Replacements at the CDR2 and CDR3 interface of a nanobody against an HPt domain

The target is an HPt (histidine-containing phosphotransfer) domain-containing protein from Pseudomonadota. Domains of this family carry a histidine that receives and passes on a phosphoryl group in bacterial signalling. The binder is a nanobody, a single antibody domain, and its residues are numbered sequentially along the chain rather than by an antibody scheme. The structures are computed models, and every verdict on binding likewise comes from computed interface scores, not from experiment.

Target sequence: MKGAVDLDHLCRYTGGDEALNAEVLKLFDDQVTDMVGRLNAVLDARDAKSWRQITHTLKGAARGIGAFKFADMAAAAEPIDLISDRMSAAAAIENLTTTSAEVRSFIRDYLARAS

Starting nanobody: QVQLVESGGGLVQAGDSLRLSCAASGRTSSLKGMAWFRQAPGKEREFVAAILLRVGLGYYADSVRGRFTISKDNAKNTVNLRMNSLKSEDTAIYYCAADHREPFGPHYEEEDFKYWGQGTQVTVSS

This is the structural model for those sequences.
């Protein structure tokens, strides 16, 4: 796997400005951490509306920065029925947690090179 | 809550420019993104542009890229849409939208934004 973030895709929007890349990636990291962290409580409450809102937002944001593997996991999670298919929802949370950790590791390494 | 008020709409000729403004008021300090959408008669409301407020980065729909510019006024919680080289297909009601989540790219839909303005009519005649 090349990298958790396709930097060429991100650079289409930032123009390749390394400081802007870093700032956008920091903002994405904060949002993803918050949203993924909410999913277990949302599943426990069977809150289908919040589940769809969170996974839809994660999908769009990830596509925008070039985190395409993570975006695919969010897209797969979005249609899961929290009442009839709790095990699939739990597995989706694990997949999102794992792929978000890969994205966060990429971002950490990117920011370390800019130091 | 947050109130959004659009201004600057009107009737113009093809090829003209217009500047729309959106003023945000209320609990605006938690807003992280603002956007413009538009709706032509009989059509769905479609994404036009969004701005990541923290850094001023704009994202655009393909149909307006190179012609429209979204920008913010740092002092006034105001976002502008400068529309150049207007075409008849740009005729629509233009809506300002805002949300507490950052926009990352141009892949946003009506459901992604919590707050909405009343809209301002832009009409482009031949």
């Amino acid at each position: 796997m090349k990298g958790a973030v396709d930097l060429d895709h991100l650079c289409r929007y930032t123009g390749g400005d390394e400081a802007l890349n870093a700032e956008v990636l920091k903002l994405f990291d904060d949002q993803v951490t918050d949203m993924v962290g909410r999913l277990n409580a949302v599943l426990d409450a069977r809150d289908a509306k919040s589940w769809r809102q969170i996974t839809h937002t994660l999908k769009g944001a990830a596509r925008g920065i070039g985190a395409f593997k993570f975006a695919d996991m969010a897209a797969a999670a979005e249609p899961i029925d929290l009442i009839s298919d709790r095990m699939s929802a739990a597995a989706a949370i694990e997949n999102l947690t794992t792929t978000s950790a890969e994205v966060r590791s990429f971002i950490r390494d990117y920011l370390a090179r800019a130091s | 809550q947050v109130q959004l008020v659009e201004s600057g709409g009107g009737l113009v000729q093809a090829g003209d420019s217009l500047r729309l403004s959106c003023a945000a008021s209320g609990r605006t300090s938690s807003l992280k993104g603002m956007a413009w959408f538009r709706q032509a008669p009989g059509k769905e409301r479609e994404f036009v542009a969004a701005i990541l407020l923290r850094v001023g980065l704009g994202y655009y729909a393909d149909s307006v890229r190179g012609r429209f510019t979204i920008s913010k006024d740092n002092a006034k919680n105001t976002v502008n849409l400068r529309m150049n080289s207007l075409k008849s297909e740009d005729t629509a009601i233009y809506y300002c939208a805002a949300d507490h989540r950052e926009p990352f790219g141009p892949h946003y839909e009506e459901e992604d934004f919590k707050y909405w303005g009343q809209g301002t009519q832009v009409t482009v005649s031949s």

The starting design sits on a helical face of the target and uses two of its loops, CDR2 and CDR3. In CDR2, L52 and R54 lie against target L27, V55 against target L20 and E23, and Y59 against target Y13. In CDR3, F104 occupies a largely hydrophobic patch formed by target V24, L27, F28, A61 and I65, with Q31 at its side. Around it, R101 hydrogen-bonds to target T57, the backbone of E102 to target Q31, and E111 and D112 to target H56. P106 touches target Y13, and H107 rests on target R63. Each mutant below is compared with the running best at that point.

1. The first mutant is R101N, near the start of CDR3, and it is predicted to bind more tightly than the starting design. It becomes the running best. R101 hydrogen-bonds to target T57; N101 gives up that bond and only grazes target Q31, M35 and T57. Next to it, the side chain of E102 gains a hydrogen bond to target Q31, while F104 loses its contact with target I65. A plausible reading is that the shorter, uncharged side chain leaves E102 freer to engage Q31, and that this outweighs the lost bond.

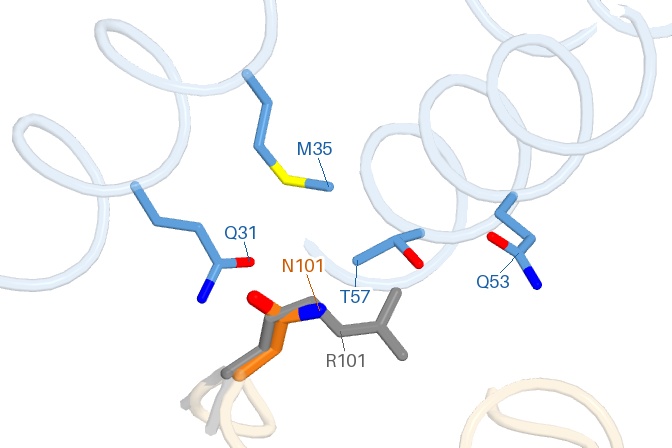
Close-up of R101N, with the old side chain gray, the new one orange and target residues Q31, M35, Q53 and T57 blue. Throughout, dashed lines are the polar contacts of just the one model drawn; the discussion ignores those that don't recur across predictions.

2. The next mutant, E102P, alters the neighboring CDR3 residue and is computed to be far less favorable, so R101N remains the running best. E102 holds target Q31 through both its backbone and its side chain. P102 keeps only the backbone bond, as proline has no polar side chain. N101 now hydrogen-bonds to Q31 and P103 meets target T57 and G60, but L52 loses target L27 and F104 loses target V24. The missing polar, charged group probably contributes to the large drop.

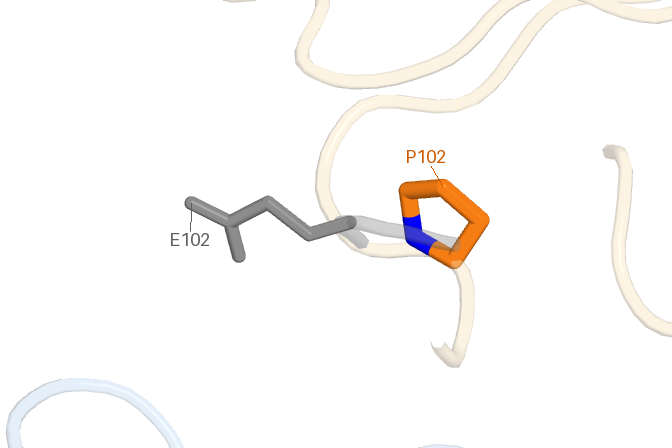
Close-up of E102P, with the old binder laid onto the new pose; no target residue is close enough to be drawn.

3. L52W, in CDR2, comes out far behind in the prediction and is not carried forward. L52 lies against target L27. W52 covers both L27 and target V24, and F104 regains target I65. Elsewhere, L57 leaves target Y13 and E102 loses both of its hydrogen bonds to target Q31. The bulk of tryptophan likely gains local contact at the expense of the neighboring loop.

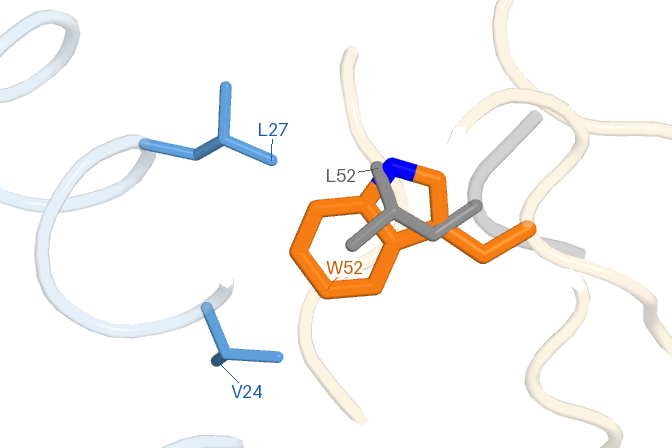
Close-up of L52W, showing target residues V24 and L27.

4. L52I places a different replacement at the same CDR2 position and is a better predicted binder; it joins R101N in the running best. I52 makes only marginal contact with target L27, less than L52 did. In exchange, N101 settles against target Q31, E102 against L27, and F104 against target I65. Isoleucine is as large as leucine and equally greasy, so the gain seems to lie in how the CDR3 residues settle rather than in position 52 itself.

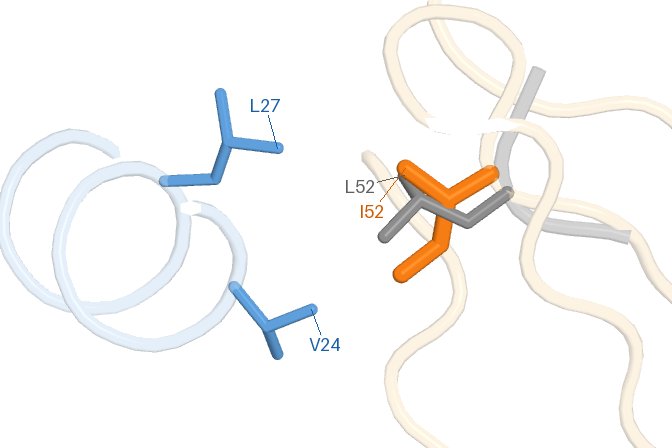
Close-up of L52I, showing target residues V24 and L27.

5. P106F, in the middle of CDR3, is predicted to bind far more weakly, and the running best is unchanged. Both P106 and F106 lie against target Y13, so the local contact survives. What disappears is further along the loop: N101 no longer touches target Q31, and the side chain of E102 loses its hydrogen bond to the same residue. The larger ring may disturb the loop, although the contacts alone do not prove it.

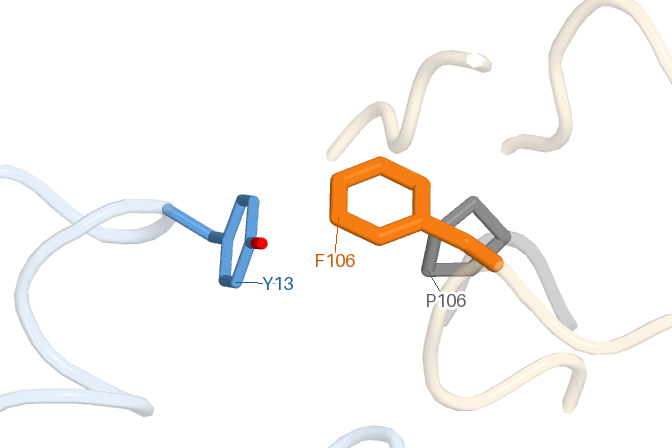
Close-up of P106F, showing target residue Y13.

6. F104T changes the central aromatic residue of CDR3 and is predicted to weaken binding greatly; F104 is retained. F104 fills the patch lined by target V24, L27, F28, Q31, A61 and I65. With T104 the model does not settle on a dependable placement, so the new contacts cannot be read. Threonine is much smaller and more polar than phenylalanine, and probably cannot fill this greasy site.

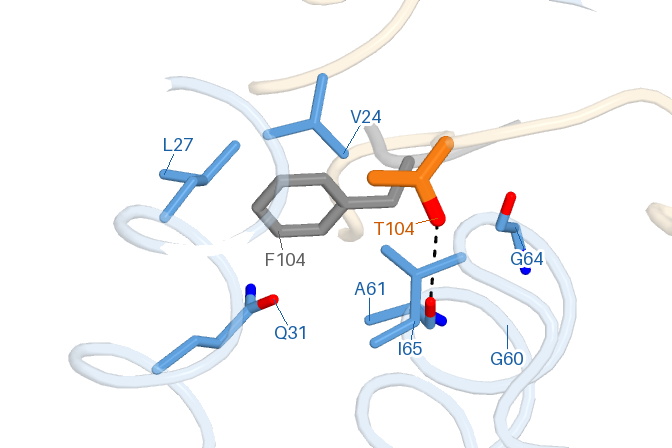
Close-up of F104T, showing target residues V24, L27, Q31, G60, A61, G64 and I65.

7. L57M + G105L pairs a CDR2 replacement with one in CDR3, and the mutant is a far poorer predicted binder than the running best, which stands. L57 lies against target T14, and G105 passes close to target G64 with little real contact. No reliable arrangement emerges for either new side chain. Since the two replacements arrive together, the loss cannot be assigned to one of them. Leucine does add bulk where glycine has no side chain, which may be hard to accommodate.

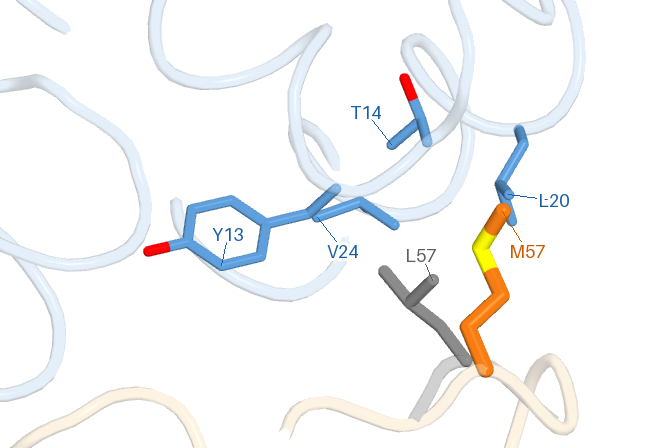
Close-up of L57M, with the mutant laid onto the earlier design's pose, showing target residues Y13, T14, L20 and V24.

8. G58T + H107Y, again one replacement in each loop, is predicted to strengthen binding, and both enter the running best. T58 only skims target Y13, where G58 has no steady contact. H107 touches target R63 alone, whereas Y107 spreads over R63, G60 and G64. L57 also gains target V24 and E111 hydrogen-bonds to target H56, while R54 loses target L27. The broader aromatic surface of Y107 is a likely contributor, but the pair is not separated here.

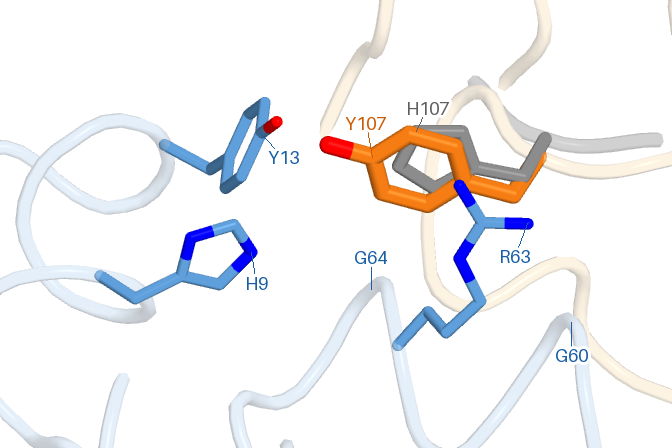
Close-up of H107Y, showing target residues H9, Y13, G60, R63 and G64.

9. R54W, in CDR2, is computed to be far less favorable, so R54 stays. In the running best, R54 forms a salt bridge with target E23. W54 has no steady contact with the target, and L57 loses its contact with target V24. Tryptophan carries no charge to pair with the acidic E23, which probably explains much of the penalty.

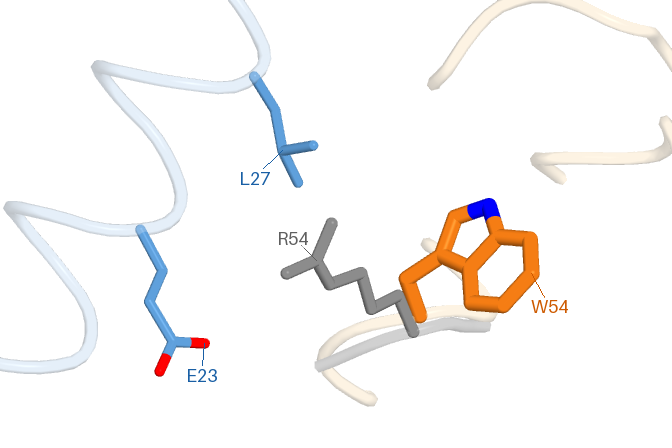
Close-up of R54W, showing target residues E23 and L27.

10. Y107F, in CDR3, comes out level with the running best in the prediction, and Y107 is kept. F107 still covers target R63 and G64 but gives up G60. The two side chains differ only by a hydroxyl group, which therefore appears to matter little at this position.

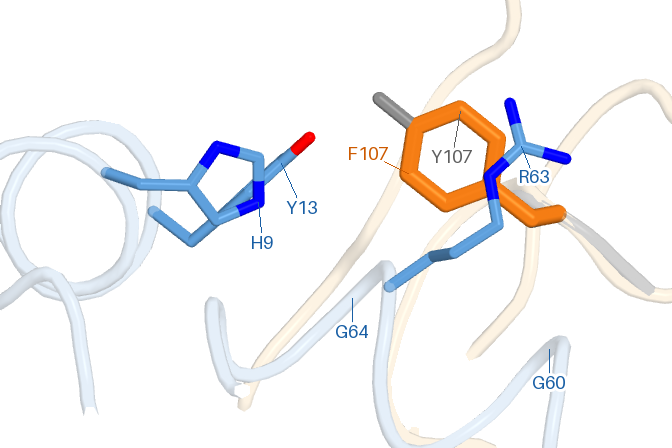
Close-up of Y107F, showing target residues H9, Y13, G60, R63 and G64.

11. E109Y, further along CDR3, is predicted to bind far more weakly and is not adopted. E109 lies against target H56. The modelled position of Y109 is too uncertain to interpret. The replacement trades an acidic side chain for a bulky neutral one, and losing the charge beside a histidine may be part of the cost.

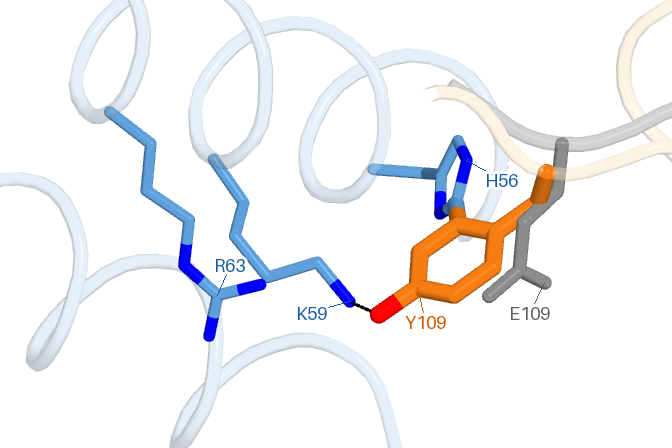
Close-up of E109Y, showing target residues H56, K59 and R63.

12. G105L + Y107W changes two nearby CDR3 residues and falls far behind in the prediction; the running best is unaltered. G105 only brushes target G64, while Y107 covers target G60, R63 and G64. Neither L105 nor W107 has a placement that can be trusted. Both replacements add bulk close to the same part of the target, which may crowd it, but their separate effects remain unknown.

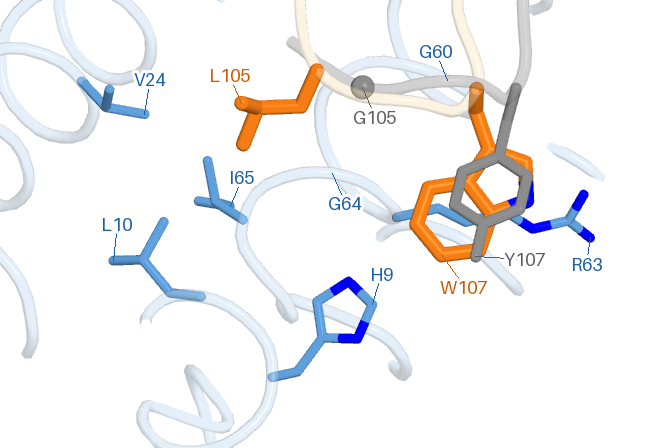
Close-up of Y107W + G105L, showing target residues H9, L10, V24, G60, R63, G64 and I65.

13. V55I + E102P joins a CDR2 replacement to one in CDR3 and is a far poorer predicted binder, so neither is kept. I55 reaches more of the target than V55 does, adding V24 and L27 to L20 and E23. P102 loses the side-chain bond to target Q31 and the contact with L27, keeping only its backbone bond. F104 also loses V24, and L57 exchanges Y13 and V24 for L20. E102P alone is already very unfavorable in an earlier background, so it probably accounts for much of the loss; the effect of V55I is unresolved.

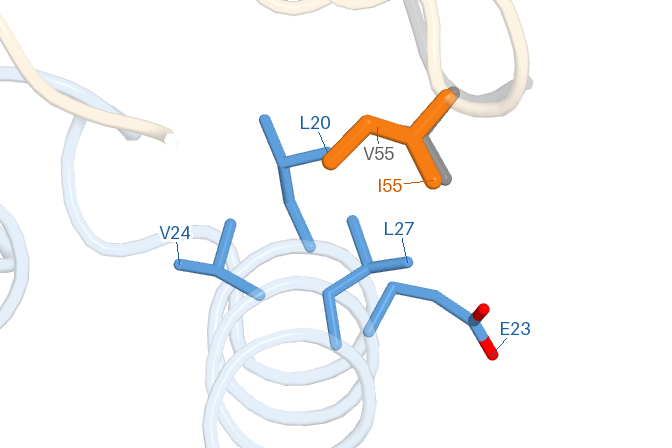
Close-up of V55I, showing target residues L20, E23, V24 and L27.

14. L57Y + F104L, with one replacement in each loop, is predicted to weaken binding, though not drastically, and the running best holds. The side chain of Y57 hydrogen-bonds to the backbone of target Y13 and T14 and touches L20, but leaves V24. L104 keeps target L27, F28, Q31 and A61 while losing V24 and I65. Y107 gains target H9 and a hydrogen bond to Y13, whereas V55 loses L20 and E111 its bond to H56. The smaller L104 may fill the patch less well, but the contribution of each replacement is not isolated.

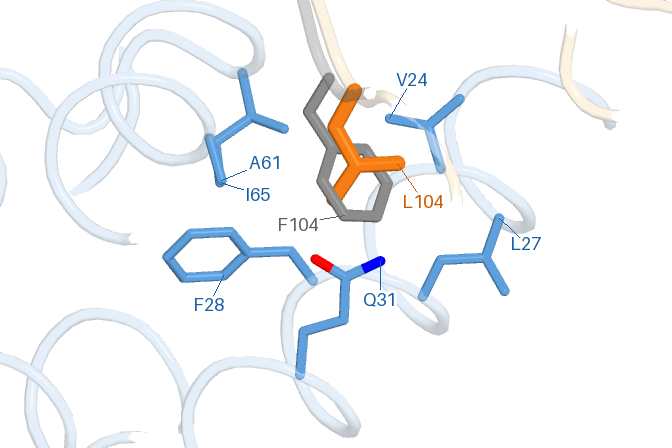
Close-up of F104L, showing target residues V24, L27, F28, Q31, A61 and I65.

15. Y107D, in CDR3, is computed to be unfavorable relative to the running best, and Y107 remains. Y107 covers target G60, R63 and G64; D107 only grazes R63. An acidic group near a basic arginine might be expected to help, yet here it seems not to replace the lost aromatic surface.

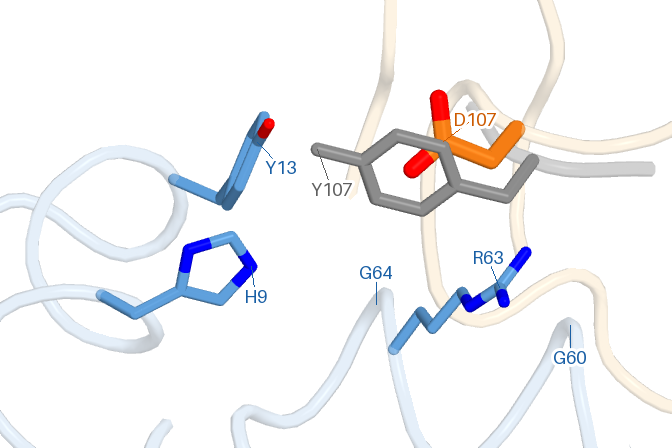
Close-up of Y107D, showing target residues H9, Y13, G60, R63 and G64.

The overall best is therefore the mutant carrying R101N + L52I + G58T + H107Y, which is predicted to bind far more tightly than the starting design.

Final nanobody: QVQLVESGGGLVQAGDSLRLSCAASGRTSSLKGMAWFRQAPGKEREFVAAIILRVGLTYYADSVRGRFTISKDNAKNTVNLRMNSLKSEDTAIYYCAADHNEPFGPYYEEEDFKYWGQGTQVTVSS

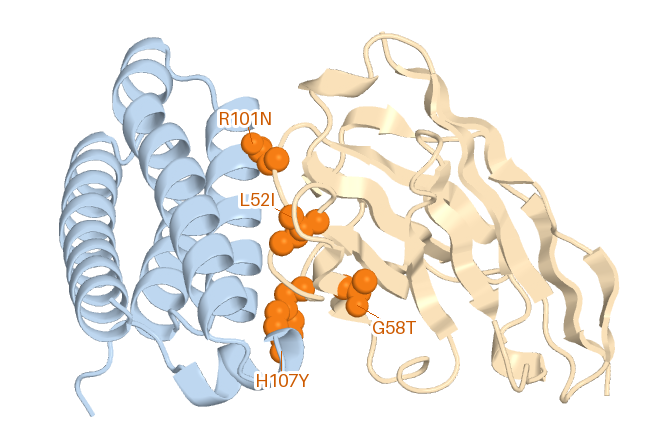
The whole final complex, with the target pale blue, the binder pale orange and the side chains that differ from the start shown as orange spheres.

What this target wants from a binder, so far as the predictions show, is a large aromatic side chain in its hydrophobic patch, framed by well-placed polar and charged groups. They favor phenylalanine at binder position 104, against target V24, L27, F28, A61 and I65. Threonine there is strongly disfavored, and leucine is doubtful because it is tried only alongside L57Y. At position 107 they favor tyrosine or phenylalanine over target R63 and G64, and disfavor aspartate; tryptophan is tried only with G105L.

Charge matters at the edges. The predictions favor arginine at 54, facing target E23, and glutamate at 102 and 109, near target Q31 and H56 respectively. E111 and D112 also hydrogen-bond to H56 in the final model, but neither is tested by replacement.

Elsewhere, restraint is favored: isoleucine rather than tryptophan at 52, asparagine rather than arginine at 101, and proline rather than phenylalanine at 106. Leucine at 57 and glycine at 105 are best left in place, though their alternatives are tried only in combination. The separate value of G58T is likewise unknown. Above all, the predictions advise against judging a replacement by its own contacts alone: W52 gains contact and F106 keeps it, yet both mutants fall far behind as contacts to Q31 are lost elsewhere in the loop.